# Reshaping a nanobody's interface with a Lachnospiraceae toxin

A lysine in a loop of the target, a toxin from Lachnospiraceae, stood out in the starting complex because the nanobody's backbone formed hydrogen bonds with it. Nearby lay strands bearing aromatic and aliphatic side chains, covered mostly by the nanobody's third complementarity-determining region (CDR3). All structures and effects on binding described here were computed, not measured.

Target sequence: MEVIIIKSTKDDIQFSTGYLMLDLDYDTSDIVERLKELTLAEYSETLIDKDDSNPPLLFVFGKSIDNKLVYIKLKIKGNTSKKILCLSFHYARHNMNFPYK

Starting nanobody: EVQLLESGGGEVQPGGSLRLSCAASGFTFSGSVMSWYRQAPGKQREWVSTILPNGDTAYAESVKGRFTISRDNAKNTLYLQMSSLRAEDTAVYYCAKLRIAPIFYPFNYEGIFYWGQGTLVTVKP

Modelled complex:
């Protein structure tokens, strides 16, 4: 399984992946370990990727790390081997809903 | 047990219309992300349309304006209304239900869905 971390620079600084990584003293391997720990209870919602329909779905999770809610958005790719694109990993701007909690 | 059963396929002239149905059971239908996929002979399975629990919909560019996805939660049924059909729409059409748990299991993209058996749509040349 391959994991690719996409770091956005368009958000307010406190809701960027870079800010989170500095705040938690994380490198990309720390992010990957937190992704491997995701549970069904942490699933929040499915979104349609308006920019890329191949494949079309995005999966949103919320994970509590150091008592702060972290917004995680993933895309799953690959026919023969699974590839996970982590499109968002940053502190949540808003409360989140968890339908399987 | 999740069960999905497609129906409504058949032969149709170019420009014609068909409505596909997918009878669903074994899960909470109203809370589920539901999709249609299709597979033409010799091609990979391709996404057609998705409907979210909140009612939001999305379509592949090749079918926009011609196909409409809908759901009837009282009947546990997903629909695909197809119009202005073309030869390139010929395919086996599959109903798909998203299963969230597979995200952490070593499956490919198709393994994140439960799949129906499919229904054949043939648009005559």
């Amino acid at each position: 399984m391959e994991v690719i971390i996409i770091k956005s620079t368009k958000d307010d600084i406190q809701f960027s992946t870079g800010y989170l990584m500095l705040d938690l003293d994380y490198d990309t391997s720390d992010i990957v370990e937190r992704l491997k720990e995701l549970t069904l209870a942490e699933y929040s919602e499915t979104l349609i990727d308006k920019d890329d329909s191949n494949p079309p779905l995005l999966f949103v999770f919320g994970k509590s790390i150091d008592n702060k809610l972290v917004y995680i958005k993933l895309k799953i790719k690959g026919n023969t081997s699974k590839k996970i694109l982590c499109l968002s990993f940053h502190y949540a701007r808003h409360n989140m809903n968890f339908p399987y909690k | 047990e999740v069960q999905l059963l497609e129906s409504g396929g058949g032969e149709v002239q170019p420009g014609g219309s068909l409505r596909l149905s997918c009878a669903a059971s074994g899960f909470t239908f109203s809370g589920s992300v539901m999709s249609w996929y299709r597979q033409a002979p010799g091609k990979q399975r391709e996404w057609v349309s998705t409907i979210l629990p909140n009612g939001d919909t999305a379509y592949a560019e090749s079918v926009k304006g011609r196909f409409t996805i809908s759901r009837d939660n009282a009947k546990n049924t997903l629909y695909l209304q197809m119009s202005s059909l073309r030869a390139e729409d010929t395919a086996v059409y599959y109903c798909a239900k998203l299963r969230i748990a597979p995200i952490f299991y070593p499956f490919n993209y198709e393994g994140i869905f439960y799949w129906g058996q499919g229904t054949l749509v043939t648009v005559k040349p």

Residues are numbered sequentially along each chain, without an antibody numbering scheme, which makes that target lysine Lys82. Each variant was built on the best binder so far, called the incumbent, and compared with it. Every mutation was in the binder.

## 1. Asn108Thr

In silico, Asn108Thr left affinity for the target about the same. Asn108 in CDR3 had rested against target Asn79 and hydrogen-bonded to its backbone. Threonine, also small and polar, kept the packing but lost the bond, which suggested that this bond was dispensable in the starting design. That design remained the incumbent.

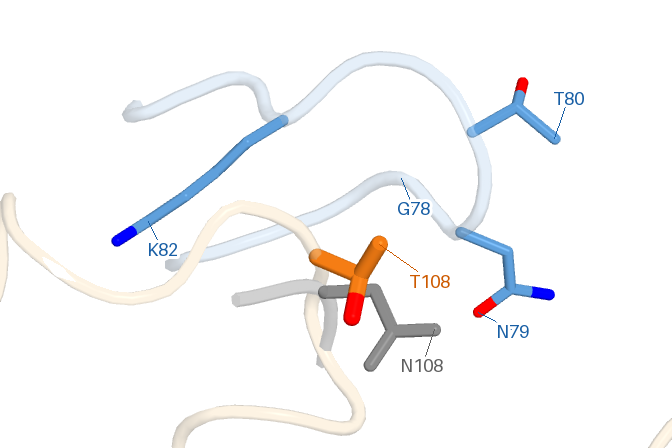
Asn108Thr is shown with the old side chain in gray, the new one in orange, and target Gly78, Asn79, Thr80 and Lys82 in blue. These views use one predicted model apiece and draw its polar contacts as dashes; the text counts only contacts that most of the models share.

## 2. Ile100Met/Phe113Asn

The Ile100Met/Phe113Asn variant was predicted to reduce affinity. In CDR3, Ile100 had touched target Leu40, Tyr43 and Tyr100, whereas the unbranched methionine reached only the last of these. Asn113 gave up the phenylalanine's contact with target Leu57, and binder Ile103 parted from target Ile76. Both mutations removed nonpolar packing, so either could have contributed. Neither was kept.

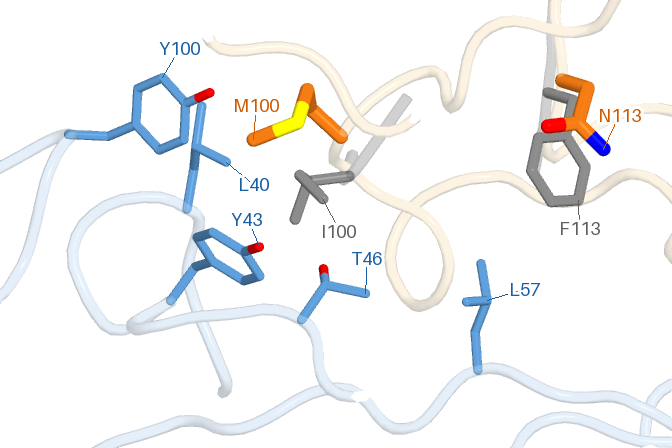
Ile100Met/Phe113Asn is shown with target Leu40, Tyr43, Thr46, Leu57 and Tyr100.

## 3. Phe113Thr

The sequence containing Phe113Thr was computed to bind more loosely and was set aside. Like asparagine before it, threonine found no lasting partner on the target, and binder Ile103 again lost target Ile76. This single mutation showed that position 113 mattered by itself in the model. A short polar side chain probably could not span the distance to target Leu57 as the phenyl ring had.

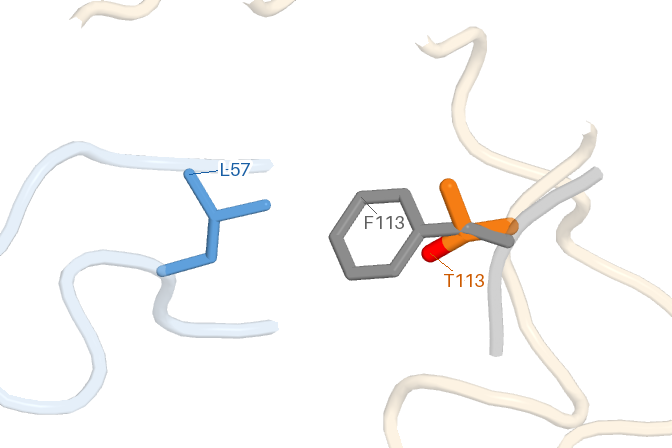
Phe113Thr is shown beside target Leu57.

## 4. Phe104Leu

Modeling suggested that, upon Phe104Leu, the binder gained affinity. At this CDR3 position, both side chains lay against target Leu38, Thr39 and Phe61, so the contacts alone did not explain the gain. Leucine may have fitted the space more easily than a rigid ring while remaining hydrophobic. The variant became the incumbent.

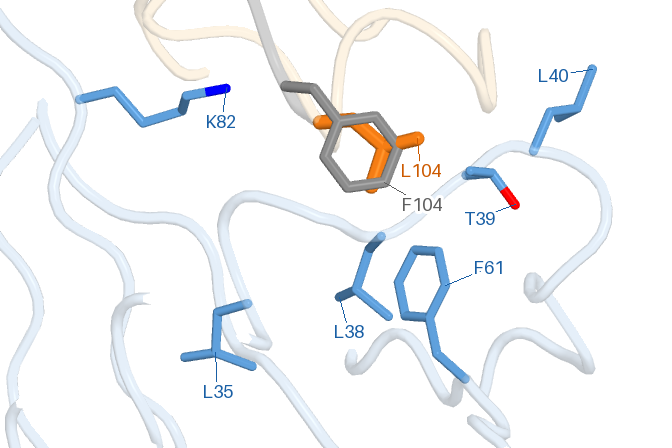
Phe104Leu is shown among target Leu35, Leu38, Thr39, Leu40, Phe61 and Lys82.

## 5. Phe107Gln/Ile112Met

Phe107Gln/Ile112Met was predicted to be a wash. Both positions lay in CDR3. Residue 107 only grazed target Lys82 before and after, while Met112 kept the isoleucine's contact with target Phe59 and added target Ile76.

Elsewhere, binder Tyr109 lost that same Ile76, binder Thr50 lost target Leu57, and a hydrogen bond from binder Gln44 to target Asn79 disappeared. Gains and losses may have canceled, and the incumbent stayed.

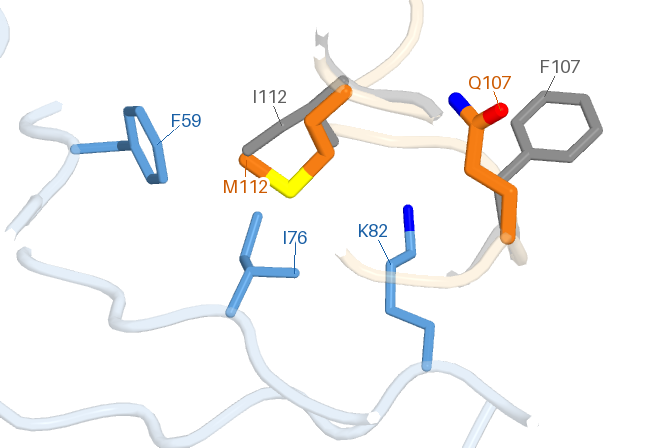
Phe107Gln/Ile112Met is shown with target Phe59, Ile76 and Lys82.

## 6. Leu52Phe/Phe107Tyr

In silico, Leu52Phe/Phe107Tyr lowered affinity. Leu52 in CDR2 had rested on target Ile48, and the larger phenylalanine also reached target Thr46 and Leu47. Tyr107 traded a glancing touch of target Lys82 for packing against target Met1 and Ile84.

Binder Trp47 gained target Ile48, but binder Val33, Gln44 and Thr50 lost their respective contacts with target Thr46, Asn79 and Leu57. The added bulk may have displaced neighbors that were already well seated. The pair was not kept.

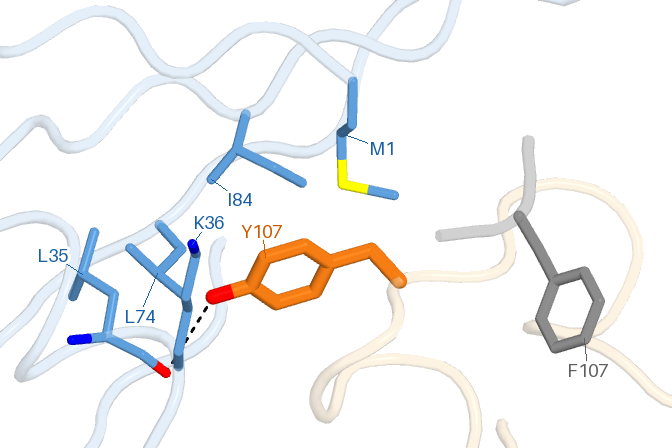
Phe107Tyr is shown near target Met1, Leu35, Lys36, Leu74 and Ile84, with the old binder laid onto the new pose.

## 7. Ile100Pro/Phe107Thr

In the modeled complex, Ile100Pro/Phe107Thr was an affinity-reducing change. Proline only skimmed target Leu40 and Tyr100, where isoleucine had packed against both and against target Tyr43. Thr107 stayed at the fringe of target Lys82.

Binder Leu98, Ala101 and Pro102 picked up contacts, while binder Gln44, Thr50 and Ile103 lost some. Thinner packing at position 100 was a plausible cause, though the pair did not isolate it. The incumbent still carried only Phe104Leu.

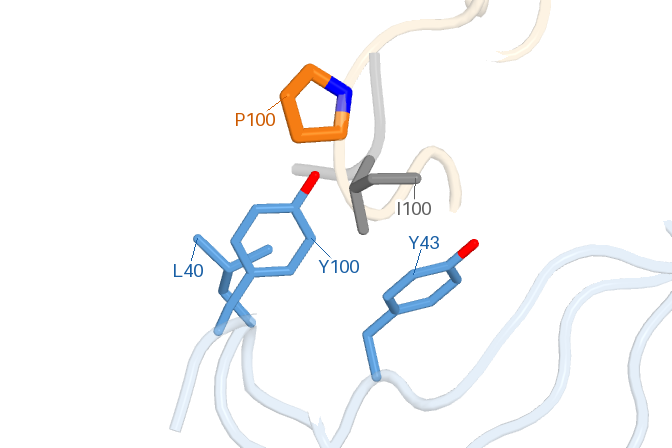
Ile100Pro is shown with target Leu40, Tyr43 and Tyr100.

## 8. Ala101Pro/Phe107Tyr

The sequence containing Ala101Pro/Phe107Tyr was predicted to bind more tightly. Ala101 in CDR3 had scarcely reached target Leu40, but proline settled against target Leu40, Tyr43 and Phe61. Tyr107 formed a backbone-to-backbone hydrogen bond with target Lys82. Binder Pro102 took over target Phe59 and Ile76 from binder Ile103, which gained target Leu38, and binder Gln44 lost its bond to target Asn79.

Proline adds nonpolar surface and restricts the backbone, and both properties may have suited this hydrophobic patch, although its share could not be separated from the tyrosine's. Both mutations joined Phe104Leu in the incumbent.

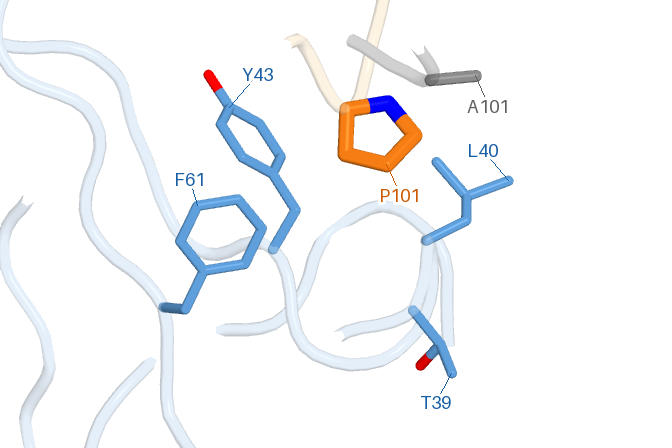
Ala101Pro is shown with target Thr39, Leu40, Tyr43 and Phe61.

## 9. Leu52Ile/Asn108Asp

Modeling suggested that, upon Leu52Ile/Asn108Asp, the binder lost a great deal of affinity. Ile52 still touched target Ile48. Asp108 stayed against target Asn79 but lost the hydrogen bond to its backbone and a contact with target Ser81.

Aspartate lacks asparagine's side-chain hydrogen bond donor, yet threonine had shed the same bond without evident cost. The new negative charge, or the altered branching at position 52, may therefore have mattered more. The incumbent was retained.

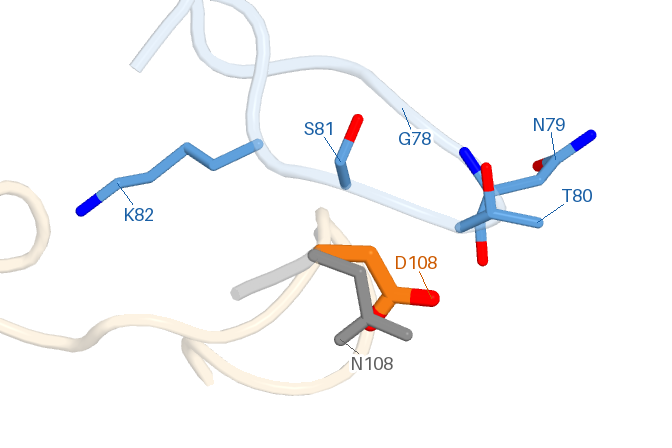
Asn108Asp is shown beside the target loop from Gly78 to Lys82.

## 10. Leu98Asp/Tyr107Asn

Leu98Asp/Tyr107Asn was predicted to be a major setback. Leu98 in CDR3 had covered target Thr46 and Phe59, and aspartate exchanged that packing for a hydrogen bond to target Tyr100. Asn107 lost the backbone bond with target Lys82. The binder shifted on the target, its Pro101 leaving target Leu40 and Phe61 for Phe59 and Ile76.

Stripping water from a carboxylate near a nonpolar surface is costly, and the new bond may not have repaid it, but either mutation could have driven the shift. Both were dropped.

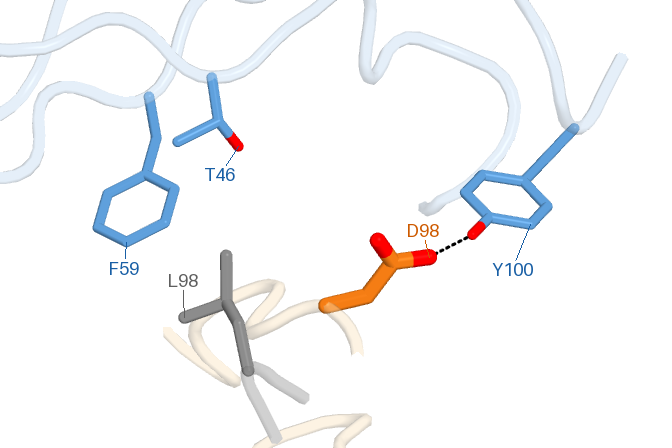
Leu98Asp is shown with target Thr46, Phe59 and Tyr100.

## 11. Leu52Asn

In silico, Leu52Asn lowered affinity sharply, and the incumbent stood. Asparagine abandoned target Ile48 and merely brushed target Thr46. Because it is close to leucine in size but polar, the result pointed to the hydrophobic contact with Ile48 as an important support outside CDR3.

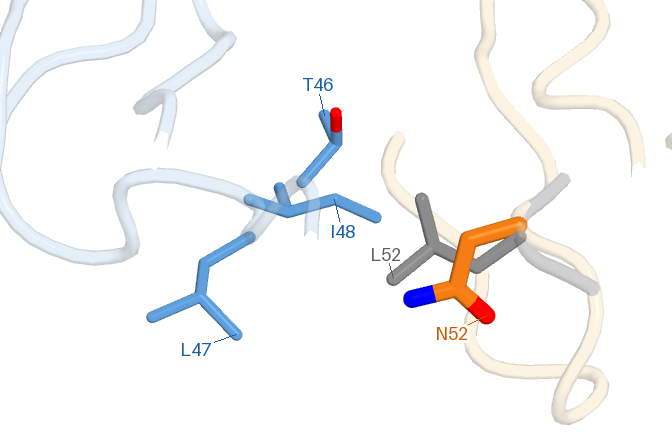
Leu52Asn is shown with target Thr46, Leu47 and Ile48.

## 12. Leu52Phe/Pro101Leu

The Leu52Phe/Pro101Leu variant was computed to reduce affinity greatly. Phe52 again spread over target Thr46, Leu47 and Ile48, and binder Val33 again lost target Thr46. Leu101 kept target Leu40 but not Tyr43 or Phe61. Further along CDR3, Tyr107 lost its bond with target Lys82, and Asn108 left target Ser81.

These losses fitted the idea that proline had helped organize the loop, although crowding at position 52 could also have contributed. Neither mutation was carried forward.

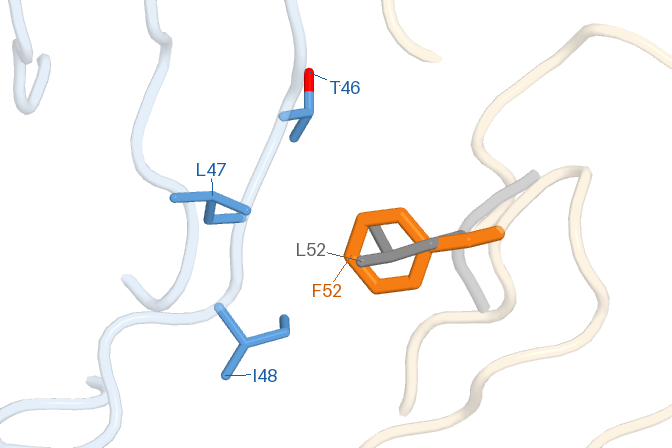
Leu52Phe is shown with target Thr46, Leu47 and Ile48.

## 13. Pro106Gly/Tyr107Lys

The sequence containing Pro106Gly/Tyr107Lys was predicted to bind more tightly. Pro106 in CDR3 had hardly met target Lys82, whereas glycine hydrogen-bonded to it through the backbone. Lys107 preserved the tyrosine's backbone bond with the same residue.

Glycine allows backbone angles that proline cannot adopt, which may have let the loop close around Lys82. No new contact pointed to the Lys107 side chain, but a contribution from it could not be excluded. Both mutations entered the incumbent.

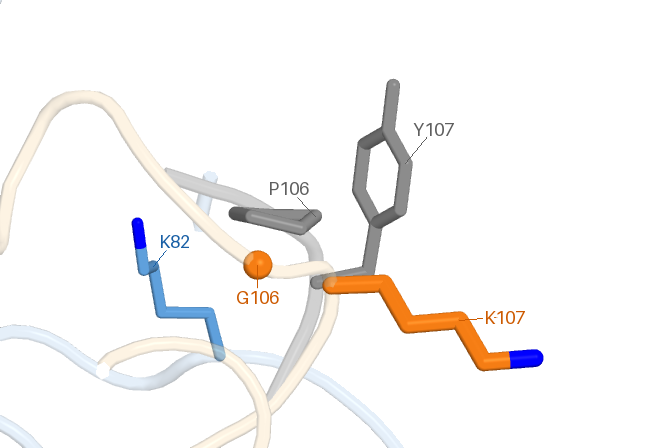
Pro106Gly/Tyr107Lys is shown beside target Lys82.

## 14. Thr50Arg/Ile100Thr

Modeling suggested that Thr50Arg/Ile100Thr cost the binder much of its affinity. In CDR2, Arg50 left target Leu57 to hydrogen-bond with target Ser53 and lie against target Pro56. Thr100 touched target Thr46 in place of Leu40, Tyr43 and Tyr100.

The binder changed its pose, and its Leu98, Pro101 and Ile103 each lost a packing partner. A long charged side chain at one position and a smaller polar one at the other may together have unseated it. The incumbent was unchanged.

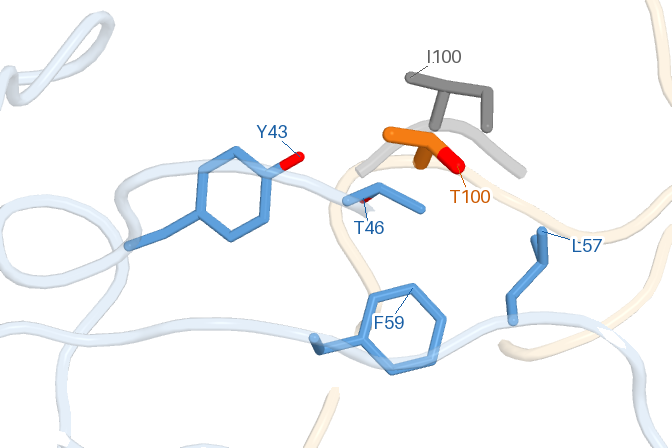
Ile100Thr is shown near target Tyr43, Thr46, Leu57 and Phe59, with the old binder laid onto the new pose.

## 15. Ile100Pro/Asn108Ser

By prediction, Ile100Pro/Asn108Ser was a severe setback, and it was not adopted. Pro100 held target Tyr100 but lost target Leu40 and Tyr43. Ser108 remained against target Asn79, without the hydrogen bond or the contact with target Ser81. Replacing Ile100 had once more thinned the packing at that patch, though again alongside a second mutation.

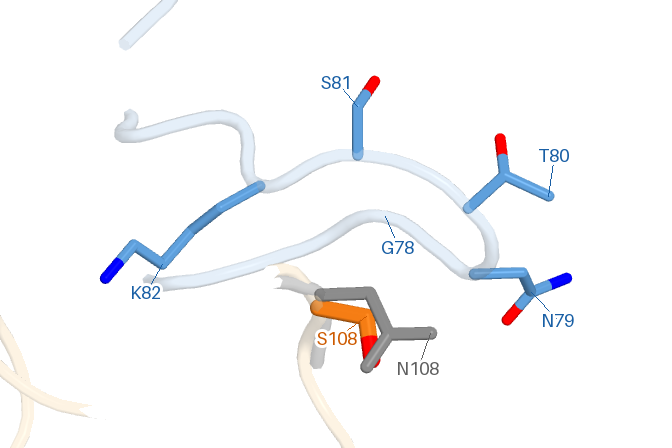
Asn108Ser is shown beside the target loop from Gly78 to Lys82.

## 16. Phe113Tyr

In silico, Phe113Tyr lowered affinity steeply. Tyrosine still lay against target Leu57, and the only contact lost was between binder Ile103 and target Leu38, which hardly explained so large an effect. The added hydroxyl may have been poorly accommodated in nonpolar surroundings. The incumbent kept Phe113.

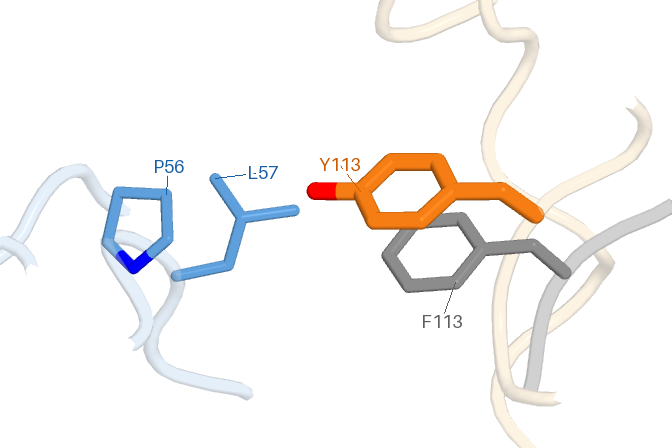
Phe113Tyr is shown with target Pro56 and Leu57.

## 17. Tyr105Phe

In the modeled complex, Tyr105Phe was a strongly affinity-reducing change. Tyr105 in CDR3 had bonded to target Lys82 through its backbone. Phenylalanine instead nestled among target Met1, Leu35, Leu74 and Ile84. Binder Ile103 and Lys107 also lost their bonds to target Lys82, and Ile103 left target Leu38.

Without its hydroxyl, the ring may have been drawn toward that hydrophobic patch, pulling the loop out of its hydrogen-bonding arrangement. The mutation was not kept.

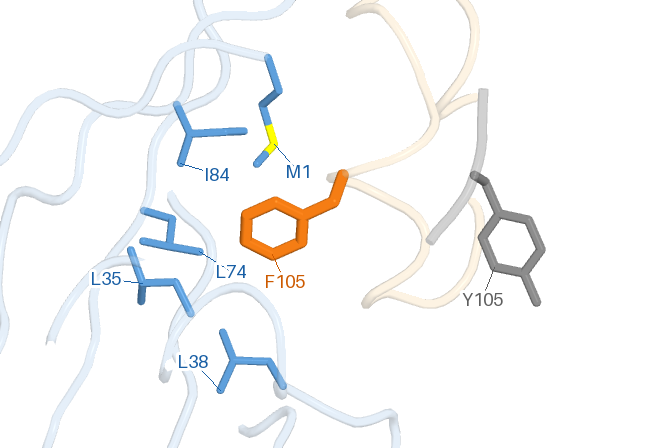
Tyr105Phe is shown near target Met1, Leu35, Leu38, Leu74 and Ile84, with the old binder laid onto the new pose.

## The resulting design and what the target favors

The best design was variant 13, which differed from the start by Ala101Pro/Phe104Leu/Pro106Gly/Phe107Lys. It was predicted to bind far better than the starting nanobody, and its interface was modeled with confidence.

Final nanobody: EVQLLESGGGEVQPGGSLRLSCAASGFTFSGSVMSWYRQAPGKQREWVSTILPNGDTAYAESVKGRFTISRDNAKNTLYLQMSSLRAEDTAVYYCAKLRIPPILYGKNYEGIFYWGQGTLVTVKP

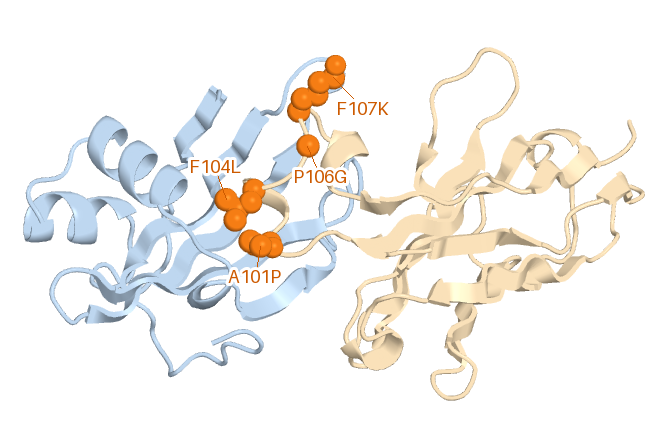
The final complex is shown with the target in pale blue, the binder in pale orange, and the side chains that differ from the start as orange spheres.

The predictions favored a closely fitted hydrophobic face. In CDR3 this meant Leu98 against target Thr46 and Phe59, Ile100 against target Leu40, Tyr43 and Tyr100, and Pro101 against target Leu40 and Phe61, supported by binder Pro102, Ile103 and Ile112. Single mutations gave the clearest evidence, favoring leucine over asparagine at binder position 52, facing target Ile48, and phenylalanine over threonine or tyrosine at 113, facing target Leu57. Leucine was also preferred to phenylalanine at 104, although it made no steady target contact in the final model.

At the target's loop, the predictions favored a backbone able to hydrogen-bond. Binder residues 102, 103 and 105 to 107 all engaged target Lys82 this way, with tyrosine preferred at 105 and glycine and lysine favored as a pair at 106 and 107. Binder Asn108 and Tyr109 bonded to the backbone of target Asn79 and Gly78, respectively, and a neutral threonine was tolerated at 108 in the starting design.

The paired mutations argued, less directly, against extra bulk at binder position 52, against replacing Ile100, and against charge at 50, 98 or 108. New packing was generally disfavored when it came at the expense of the backbone bonds to target Lys82.